The target is a DUF982 domain-containing protein from Rhizobium: MALDTFEHPIYAQRKYFVQEVAGLDDVFDFLDEWPQEKRGITYEVMLDACRKAANRQLPASVVAANFSRFLKKHGKLADMEDVPLHLRRVSDRNVSGI

The starting antibody Fv has heavy (HC) and light (LC) chains, each numbered sequentially: VH: QVQLQESGPGLVKPSETLSLTCTVSGFSKGGFARHWVRQAPGKGLEWLGVIFLGGGTLYNTPFTSRLTISVDTSKNQFSLKLSSVTAADTAVYYCARQLDLALQHWGQGTLVTVSS VL: EIVLTQSPDFQSVTPKEKVTITCRASQSVGRRLHWYQQKPDQSPKLLIKHATTLDSGIPSRFSGSGSGTDFTLTINSLEAEDAATYYCQQKLNGLITFGQGTKLEIK

Backbone model:
């Protein structure tokens, strides 16, 4: 079953690489490896939002906004938007002018 | 360090439910997404689905009506139930754990034969 | 659904040869492509993740390249122990698919 995709990818910093987060499945993948000792209220709210969106009870755009805020709060929102995304891959649906 | 072991009946009758359990030991932090993959004799790998910590699931499209993946956190186990089986469901069934977005750890696999 | 097509299906190879296996995706998967080795009667083993990154403990004779739709696994000096079936795997839009596999045998 395919999950909704985001209009604009979000870039999440991981220990050894930057993950492109282009839809709900990528958010689930990121949260799955979130450190257990850091799984507080913001993590639980984020996970609940993902479950609701997977059940079509919340728009994917709301998940994207919430996930960006989650990453920023935890210092994991990557600065890949400072580099023109066209330099990285042709299939990326990134917004021109970022 | 992480070890996965499949268990369950090796023989299932047509139209019945195939039921398997994967036990996880040697736990490390993170990477709780748990997958089922199967391989029919002489054939390639076929992904069945995944369960994330907290119970969210994604299933491969052909299996959405027949497949249930669940977790028992008290026993560090996750399970596969595949209903209405036919001979086409005869395969080696693997459980696997996702880490760094790839299927890092695999069980040894268990053969399930669907036969009268 | 994203289909991964590997080439060749089968190859008989001589030790010390360079071996190239390709994987083509029916649509772009970016770098969300991984390679696995499966020896007879064994579970798959992760070799390469994210198109190009060798997993820990994998010999440096293995390498991966590509992005988008066209990917390559290379074994630069084949050893007898590399006789196995190799699978590429992608995950996009919640779905995982594997290529059909490439079997390498030693002459």
């Amino acid at each position: 079953m395919a999950l909704d995709t985001f209009e604009h990818p979000i870039y999440a910093q991981r220990k050894y690489f930057v993950q492109e987060v282009a839809g709900l499945d990528d958010v689930f993948d990121f949260l799955d490896e979130w450190p257990q000792e850091k799984r507080g209220i913001t993590y639980e709210v984020m996970l609940d939002a993902c479950r609701k969106a997977a059940n079509r009870q919340l728009p994917a755009s709301v998940v994207a906004a919430n996930f960006s805020r989650f990453l920023k709060k935890h210092g994991k929102l990557a600065d890949m938007e400072d580099v023109p995304l066209h330099l990285r891959r042709v299939s990326d649906r990134n917004v021109s002018g970022i | 360090q992480v070890q996965l072991q499949e268990s369950g009946p090796g023989l299932v009758k047509p139209s019945e439910t195939l039921s398997l359990t994967c036990t996880v030991s040697g736990f490390s932090k993170g990477g709780f997404a748990r997958h089922w993959v199967r391989q029919a004799p002489g054939k390639g790998l076929e992904w069945l689905g995944v369960i994330f910590l907290g119970g969210g699931t994604l299933y491969n499209t052909p299996f959405t009506s027949r497949l249930t993946i669940s977790v028992d956190t008290s026993k560090n186990q996750f399970s596969l139930k595949l209903s209405s089986v036919t001979a086409a469901d005869t395969a080696v069934y693997y459980c696997a754990r996702q880490l760094d977005l790839a299927l890092q750890h695999w069980g040894q696999g268990t053969l399930v034969t669907v036969s009268s | 659904e994203i289909v991964l097509t590997q080439s060749p299906d089968f190859q008989s190879v001589t030790p010390k040869e360079k071996v190239t296996i390709t994987c083509r995706a029916s649509q772009s998967v970016g770098r969300r492509l991984h390679w696995y080795q499966q020896k007879p009667d064994q579970s798959p083993k992760l070799l390469i993740k994210h198109a190009t990154t060798l997993d820990s403990g994998i010999p440096s004779r293995f390498s991966g390249s590509g992005s988008g739709t066209d990917f390559t696994l290379t074994i630069n000096s084949l050893e007898a122990e590399d006789a196995a079936t190799y699978y590429c795997q992608q995950k996009l839009n919640g779905l995982i698919t594997f290529g059909q596999g490439t079997k390498l045998e030693i002459k």

All structures and binding outcomes here are computed predictions, not laboratory measurements.

## HC F52Y and L101G

In the starting Fv, our first working design, HC F52 rests on target F28. HC L101 nestles among target R14, F17, Q19 and D29, and its backbone hydrogen-bonds to E33. Is there any predicted binding benefit from HC F52Y with L101G?

None, the pair is a predicted liability. The variant cannot be placed reliably on the target, perhaps because glycine removes leucine's packing.

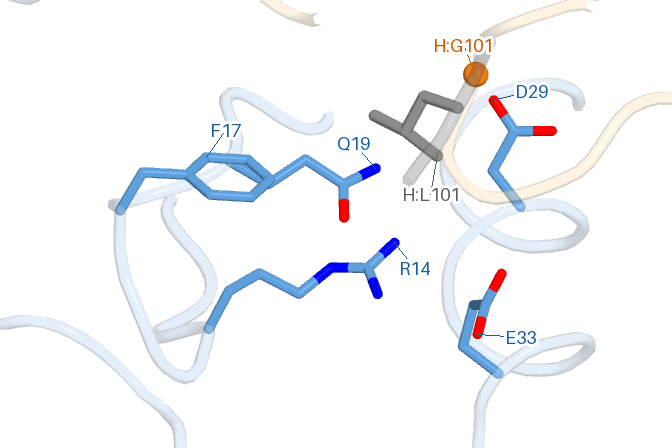
HC L101G beside target R14, F17, Q19, D29 and E33, with the old side chain gray, the new residue orange and the target blue. Throughout, dashed lines are the polar contacts of just the one model drawn; the discussion ignores those that don't recur across predictions.

## HC L99I and LC K91G

HC L99 grazes target E33, while LC K91 forms a salt bridge with target D29. Does the HC L99I, LC K91G variant retain less predicted affinity than the working design?

Yes, far less, and no convincing binding mode emerges. Losing a positive charge against this acidic helix is the likelier cause.

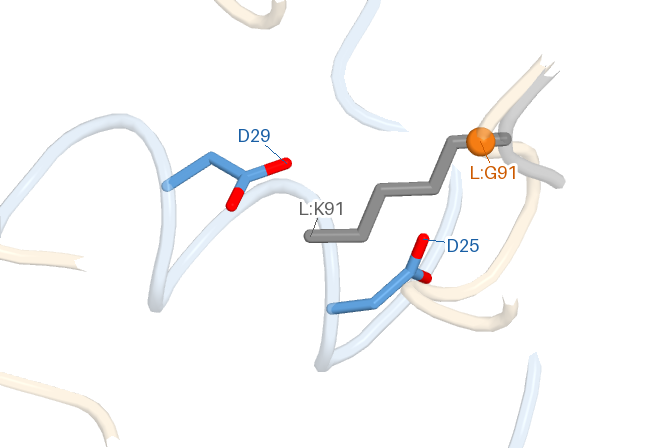
LC K91G, overlaid on the working design's pose, near target D25 and D29.

## HC F52L and L53I

HC F52 lies against target F28, and HC L53 only brushes target D32, R39 and R51. Is the HC F52L, L53I variant predicted to bind more tightly?

Yes, more tightly, and it becomes the working design. HC L52 keeps the F28 contact and HC I53 settles against D32, suggesting a closer fit for CDR-H2. Elsewhere, LC R31 gains contact with target H86, while HC F32 leaves target R39.

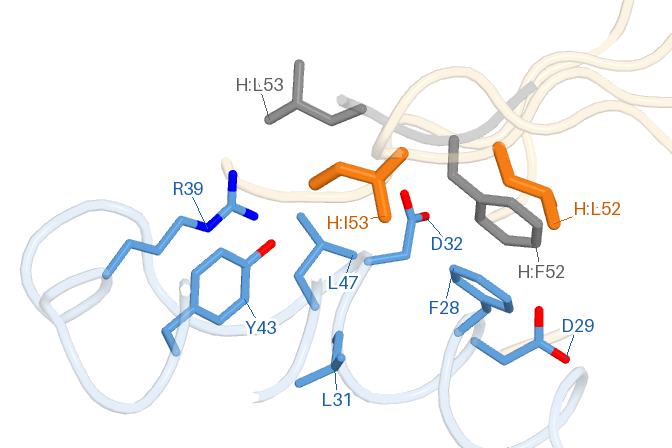
HC F52L and L53I among target F28, L31, D32, R39 and L47.

## LC R31N and K91R

LC R31 hydrogen-bonds to and leans on target H86, and LC K91 pairs with target D29. Does LC R31N with K91R bring any expected benefit?

No benefit, no harm, so the working design stays. LC N31 still touches H86 without the hydrogen bond, and LC R91 keeps the salt bridge, so either positive side chain seems to serve at 91.

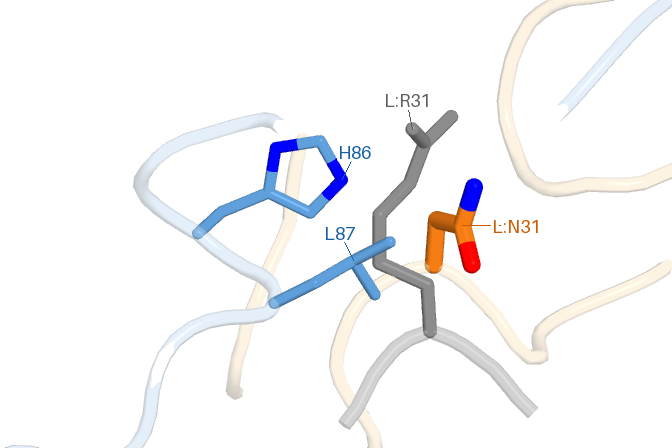
LC R31N beside target H86 and L87.

## HC I53K and LC H50F

HC I53 sits against target D32, and LC H50 against target F17. Does the HC I53K, LC H50F variant hold less modelled affinity?

Yes, much less, and its placement is uncertain. Lysine might seem a natural partner for D32, but nearby target L31 and L47 are hydrophobic and may disfavor a charge. Replacing the histidine could also contribute.

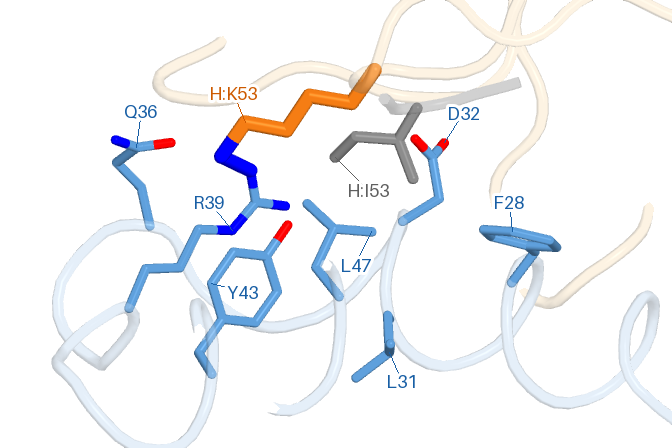
HC I53K among target F28, L31, D32, Y43 and L47.

## HC G54W and L101D

HC G54 skims target L47 and R51, while HC L101 fills the patch around target F17 and D29. Should HC G54W with L101D tighten predicted binding?

No, it weakens sharply, leaving no dependable pose. Aspartate probably sacrifices packing and repels D29, and tryptophan may crowd CDR-H2.

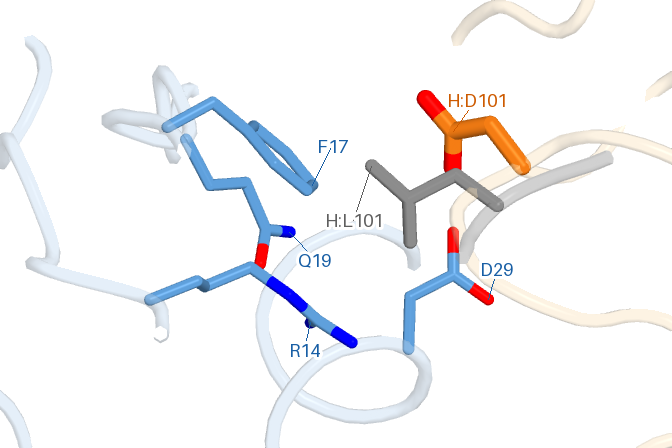
HC L101D, overlaid on the working design's pose, with target R14, F17, Q19 and D29.

## LC H50D and G94N

LC H50 contacts target F17, and the backbone of LC G94 hydrogen-bonds to target D25. Is any benefit predicted from LC H50D with G94N?

None, they are a large predicted liability, with no trustworthy complex to inspect. Aspartate is plausibly a poor partner for an aromatic ring, and asparagine may disturb the CDR-L3 backbone.

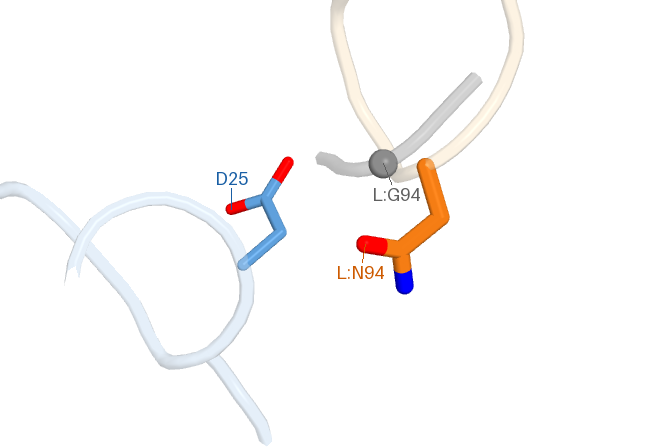
LC G94N next to target D25.

## HC G31S and L101H

HC G31 shares a backbone hydrogen bond with target D32, and HC L101 occupies the target's F17 patch. Does the HC G31S, L101H variant keep less computed affinity?

Yes, far less, and it finds no clear seat. The polar histidine ring may fit poorly in leucine's place, or serine may restrict CDR-H1.

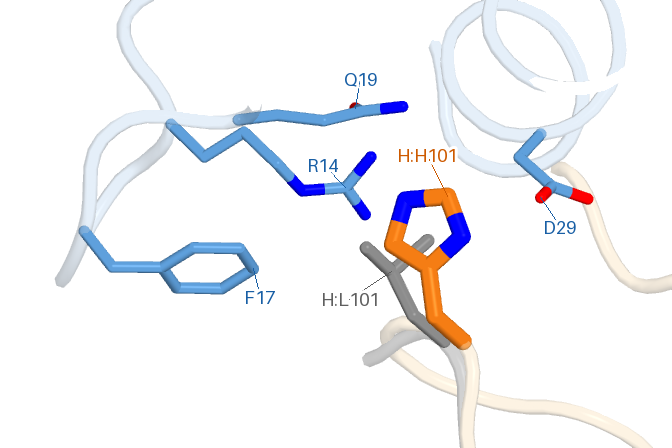
HC L101H, overlaid on the working design's pose, with target R14, F17, Q19 and D29.

## HC D100I and L101Y

HC D100 makes a backbone hydrogen bond to target E33, despite their like charges. HC L101 lies on the adjoining F17 patch. Is the HC D100I, L101Y variant expected to bind more tightly?

No, much less tightly, and its pose is unresolved. Tyrosine may be too bulky here, outweighing any relief from charge repulsion.

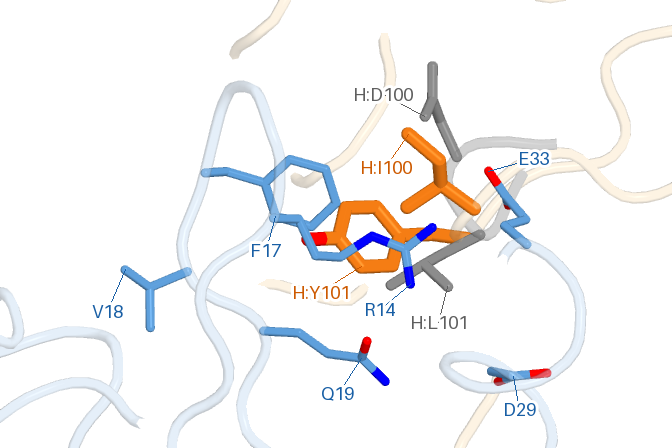
HC D100I and L101Y, overlaid on the working design's pose, with target R14, F17, Q19, D29 and E33.

## HC L52R and L99F

HC L52 touches target F28, and HC L99 now rests on target E33. Is there any modelled gain from HC L52R with L99F?

Yes, a large predicted benefit, making this the working design. The pose shifts, and HC R52 forms a salt bridge with target D25 while still lying against F28. LC K91 also reaches D25, and HC F99 keeps the E33 contact. Arginine probably suits this spot because its long stem can pack while its tip pairs with an acid.

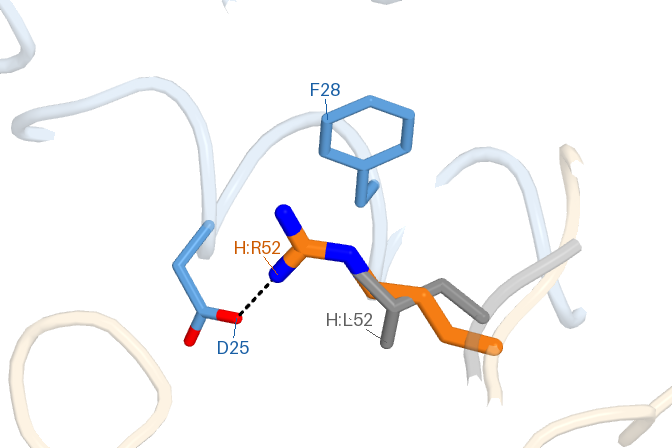
HC L52R with target D25 and F28.

## HC F99N and LC G94R

HC F99 leans on target E33, and LC G94 holds target D25 through its backbone. Does the HC F99N, LC G94R variant retain less predicted affinity?

Yes, it retains less. LC R94 makes a salt bridge with D25, but the pose moves, LC K91 loses its own bridge to D25, and HC N99 scarcely reaches E33. New contacts, including heavy-chain backbone bonds to target D32, apparently fail to compensate.

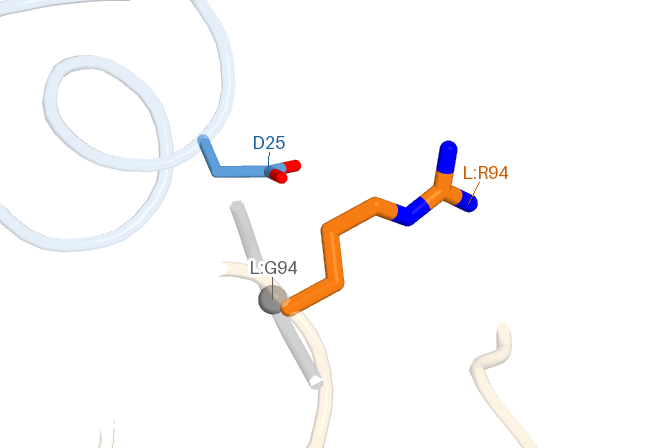
LC G94R beside target D25.

## HC F99Y and LC R32Y

HC F99 contacts target E33. LC R32 forms salt bridges with target E20 and D26 and hydrogen-bonds to E20's backbone. Does HC F99Y with LC R32Y tighten modelled binding?

No, it is about as tight, and neither edit is kept. In a shifted pose, HC Y99 stays on E33, while LC Y32 preserves the hydrogen bond and lies against target E20 and R89. That packing may offset the lost salt bridges.

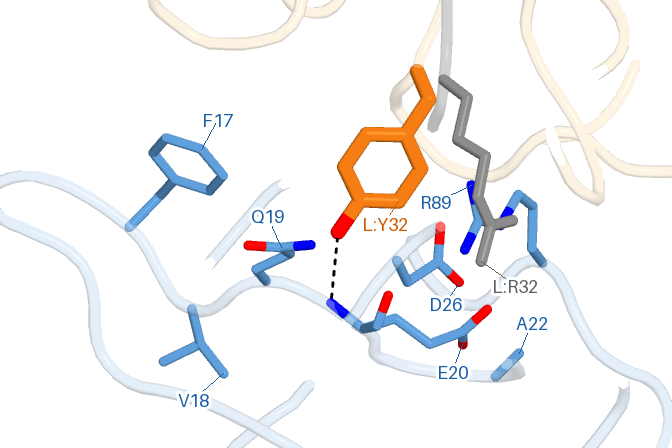
LC R32Y among target E20, D26 and R89.

## LC N93K and G94K

LC N93 lightly touches target T5 and D25, beside LC G94's backbone bond to D25. Is any benefit expected from LC N93K with G94K?

None, predicted binding suffers. LC K93 finds no stable partner. LC K94 pairs with target D4 and D25, but the pose changes and LC K91 again loses D25. Glycine may allow a loop shape that longer residues disturb.

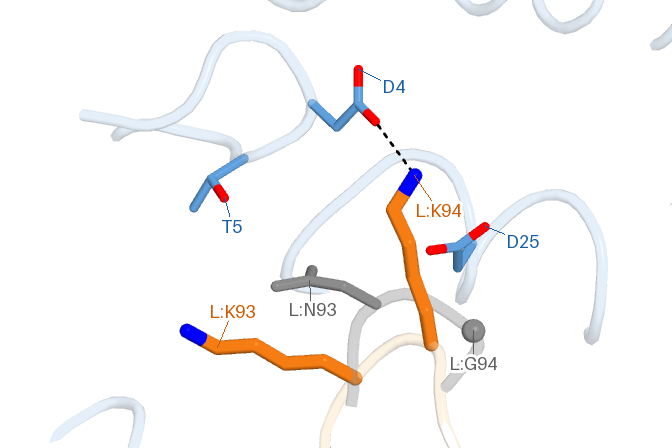
LC N93K and G94K near target D4, T5 and D25.

## HC G56V and LC L33F

Neither HC G56 nor LC L33 touches the target consistently. Does the HC G56V, LC L33F variant have less computed affinity?

No, it holds more, and becomes the working design. The pose adjusts and HC V56 meets target F28 and R51, though HC L101 loses a backbone bond to target E33. Valine's added packing is the likelier explanation, but LC F33, still without a steady contact, could help indirectly.

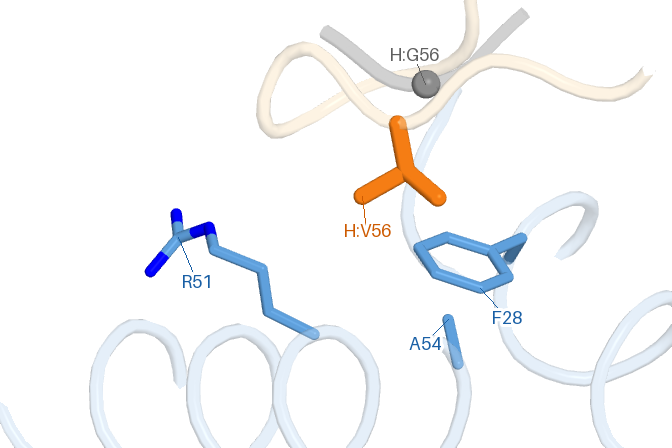
HC G56V with target F28, R51 and A54.

## HC F99L and LC V29I

HC F99 sits on target E33, while LC V29 has no lasting target contact. Is the HC F99L, LC V29I variant predicted to bind more tightly?

No, about as tightly, so the working design stands. Leucine covers E33 too, suggesting that the earlier large gain owed more to HC R52 than to HC F99.

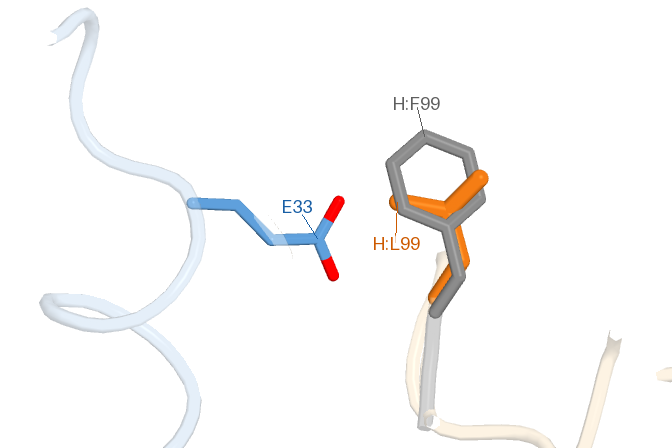
HC F99L beside target E33.

## HC I53V and F99V

HC I53 now tucks against target L31, D32 and L47, and HC F99 against target E33. Does HC I53V with F99V offer any predicted advantage?

Neither help nor harm, and the edits are set aside. HC V53 keeps those neighbors and adds a backbone bond to D32, while HC V99 hardly reaches E33. LC K91 and G94 lose their bonds to target D25, perhaps balanced by new CDR-H3 contacts with target F17 and E33.

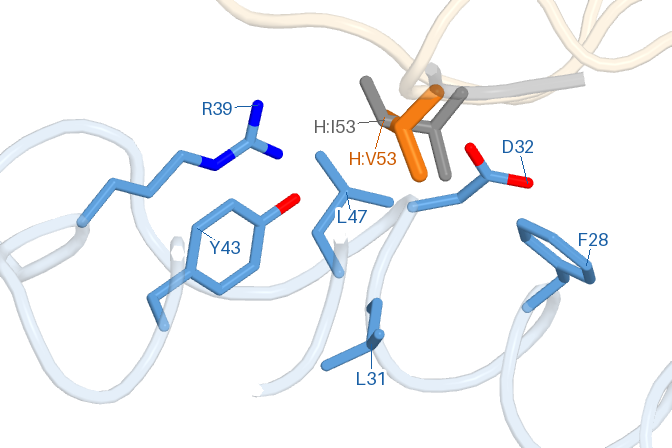
HC I53V among target F28, L31, D32 and L47.

## HC G54F and D100F

The backbones of HC G54 and D100 hydrogen-bond to target R51 and E33, respectively. Does the HC G54F, D100F variant retain less modelled affinity?

No, about the same, and it is not carried forward. HC F54 meets target L47, and HC F100 reaches target Y16 while keeping its backbone bond. However, HC I53 slips off target D32 and HC V56 off R51, so gains and losses may cancel.

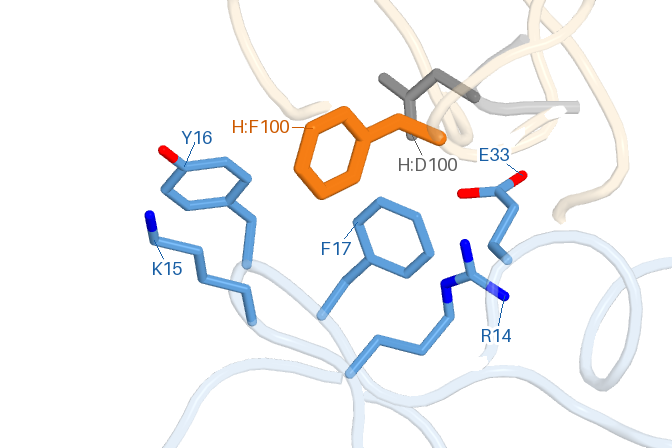
HC D100F near target Y16, F17 and E33.

## What this target wants

The best design, predicted to bind far better than the start, carries HC F52R, L53I, G56V and L99F plus LC L33F: VH: QVQLQESGPGLVKPSETLSLTCTVSGFSKGGFARHWVRQAPGKGLEWLGVIRIGGVTLYNTPFTSRLTISVDTSKNQFSLKLSSVTAADTAVYYCARQFDLALQHWGQGTLVTVSS VL: EIVLTQSPDFQSVTPKEKVTITCRASQSVGRRFHWYQQKPDQSPKLLIKHATTLDSGIPSRFSGSGSGTDFTLTINSLEAEDAATYYCQQKLNGLITFGQGTKLEIK

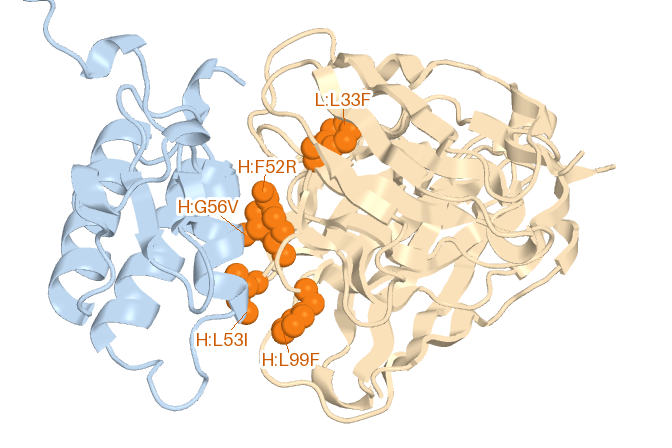
The whole final complex, with the target pale blue, the binder pale orange and side chains that differ from the start as orange spheres.

The predictions favor well-placed positive charge against the target's acidic helix: arginine at HC 52 for D25, and lysine or arginine at LC 91 for D29. The backbone of HC 31 to 33 holds target D32, and HC Q98 hydrogen-bonds to target D29.

They also favor compact hydrophobic side chains: isoleucine or valine at HC 53, valine at HC 56 beside target F28, and leucine at HC 101 on target F17, which LC H50 also touches. HC 99 accepts several hydrophobic or aromatic residues, and LC 31 and 32 each tolerate a replacement for arginine.

Because edits came in pairs, individual blame remains an inference. Still, every variant replacing HC L101, LC H50 or LC G94 fares worse, as do those putting lysine at HC 53 or glycine at LC 91. The predictions favor avoiding those changes, even where they offer a new salt bridge.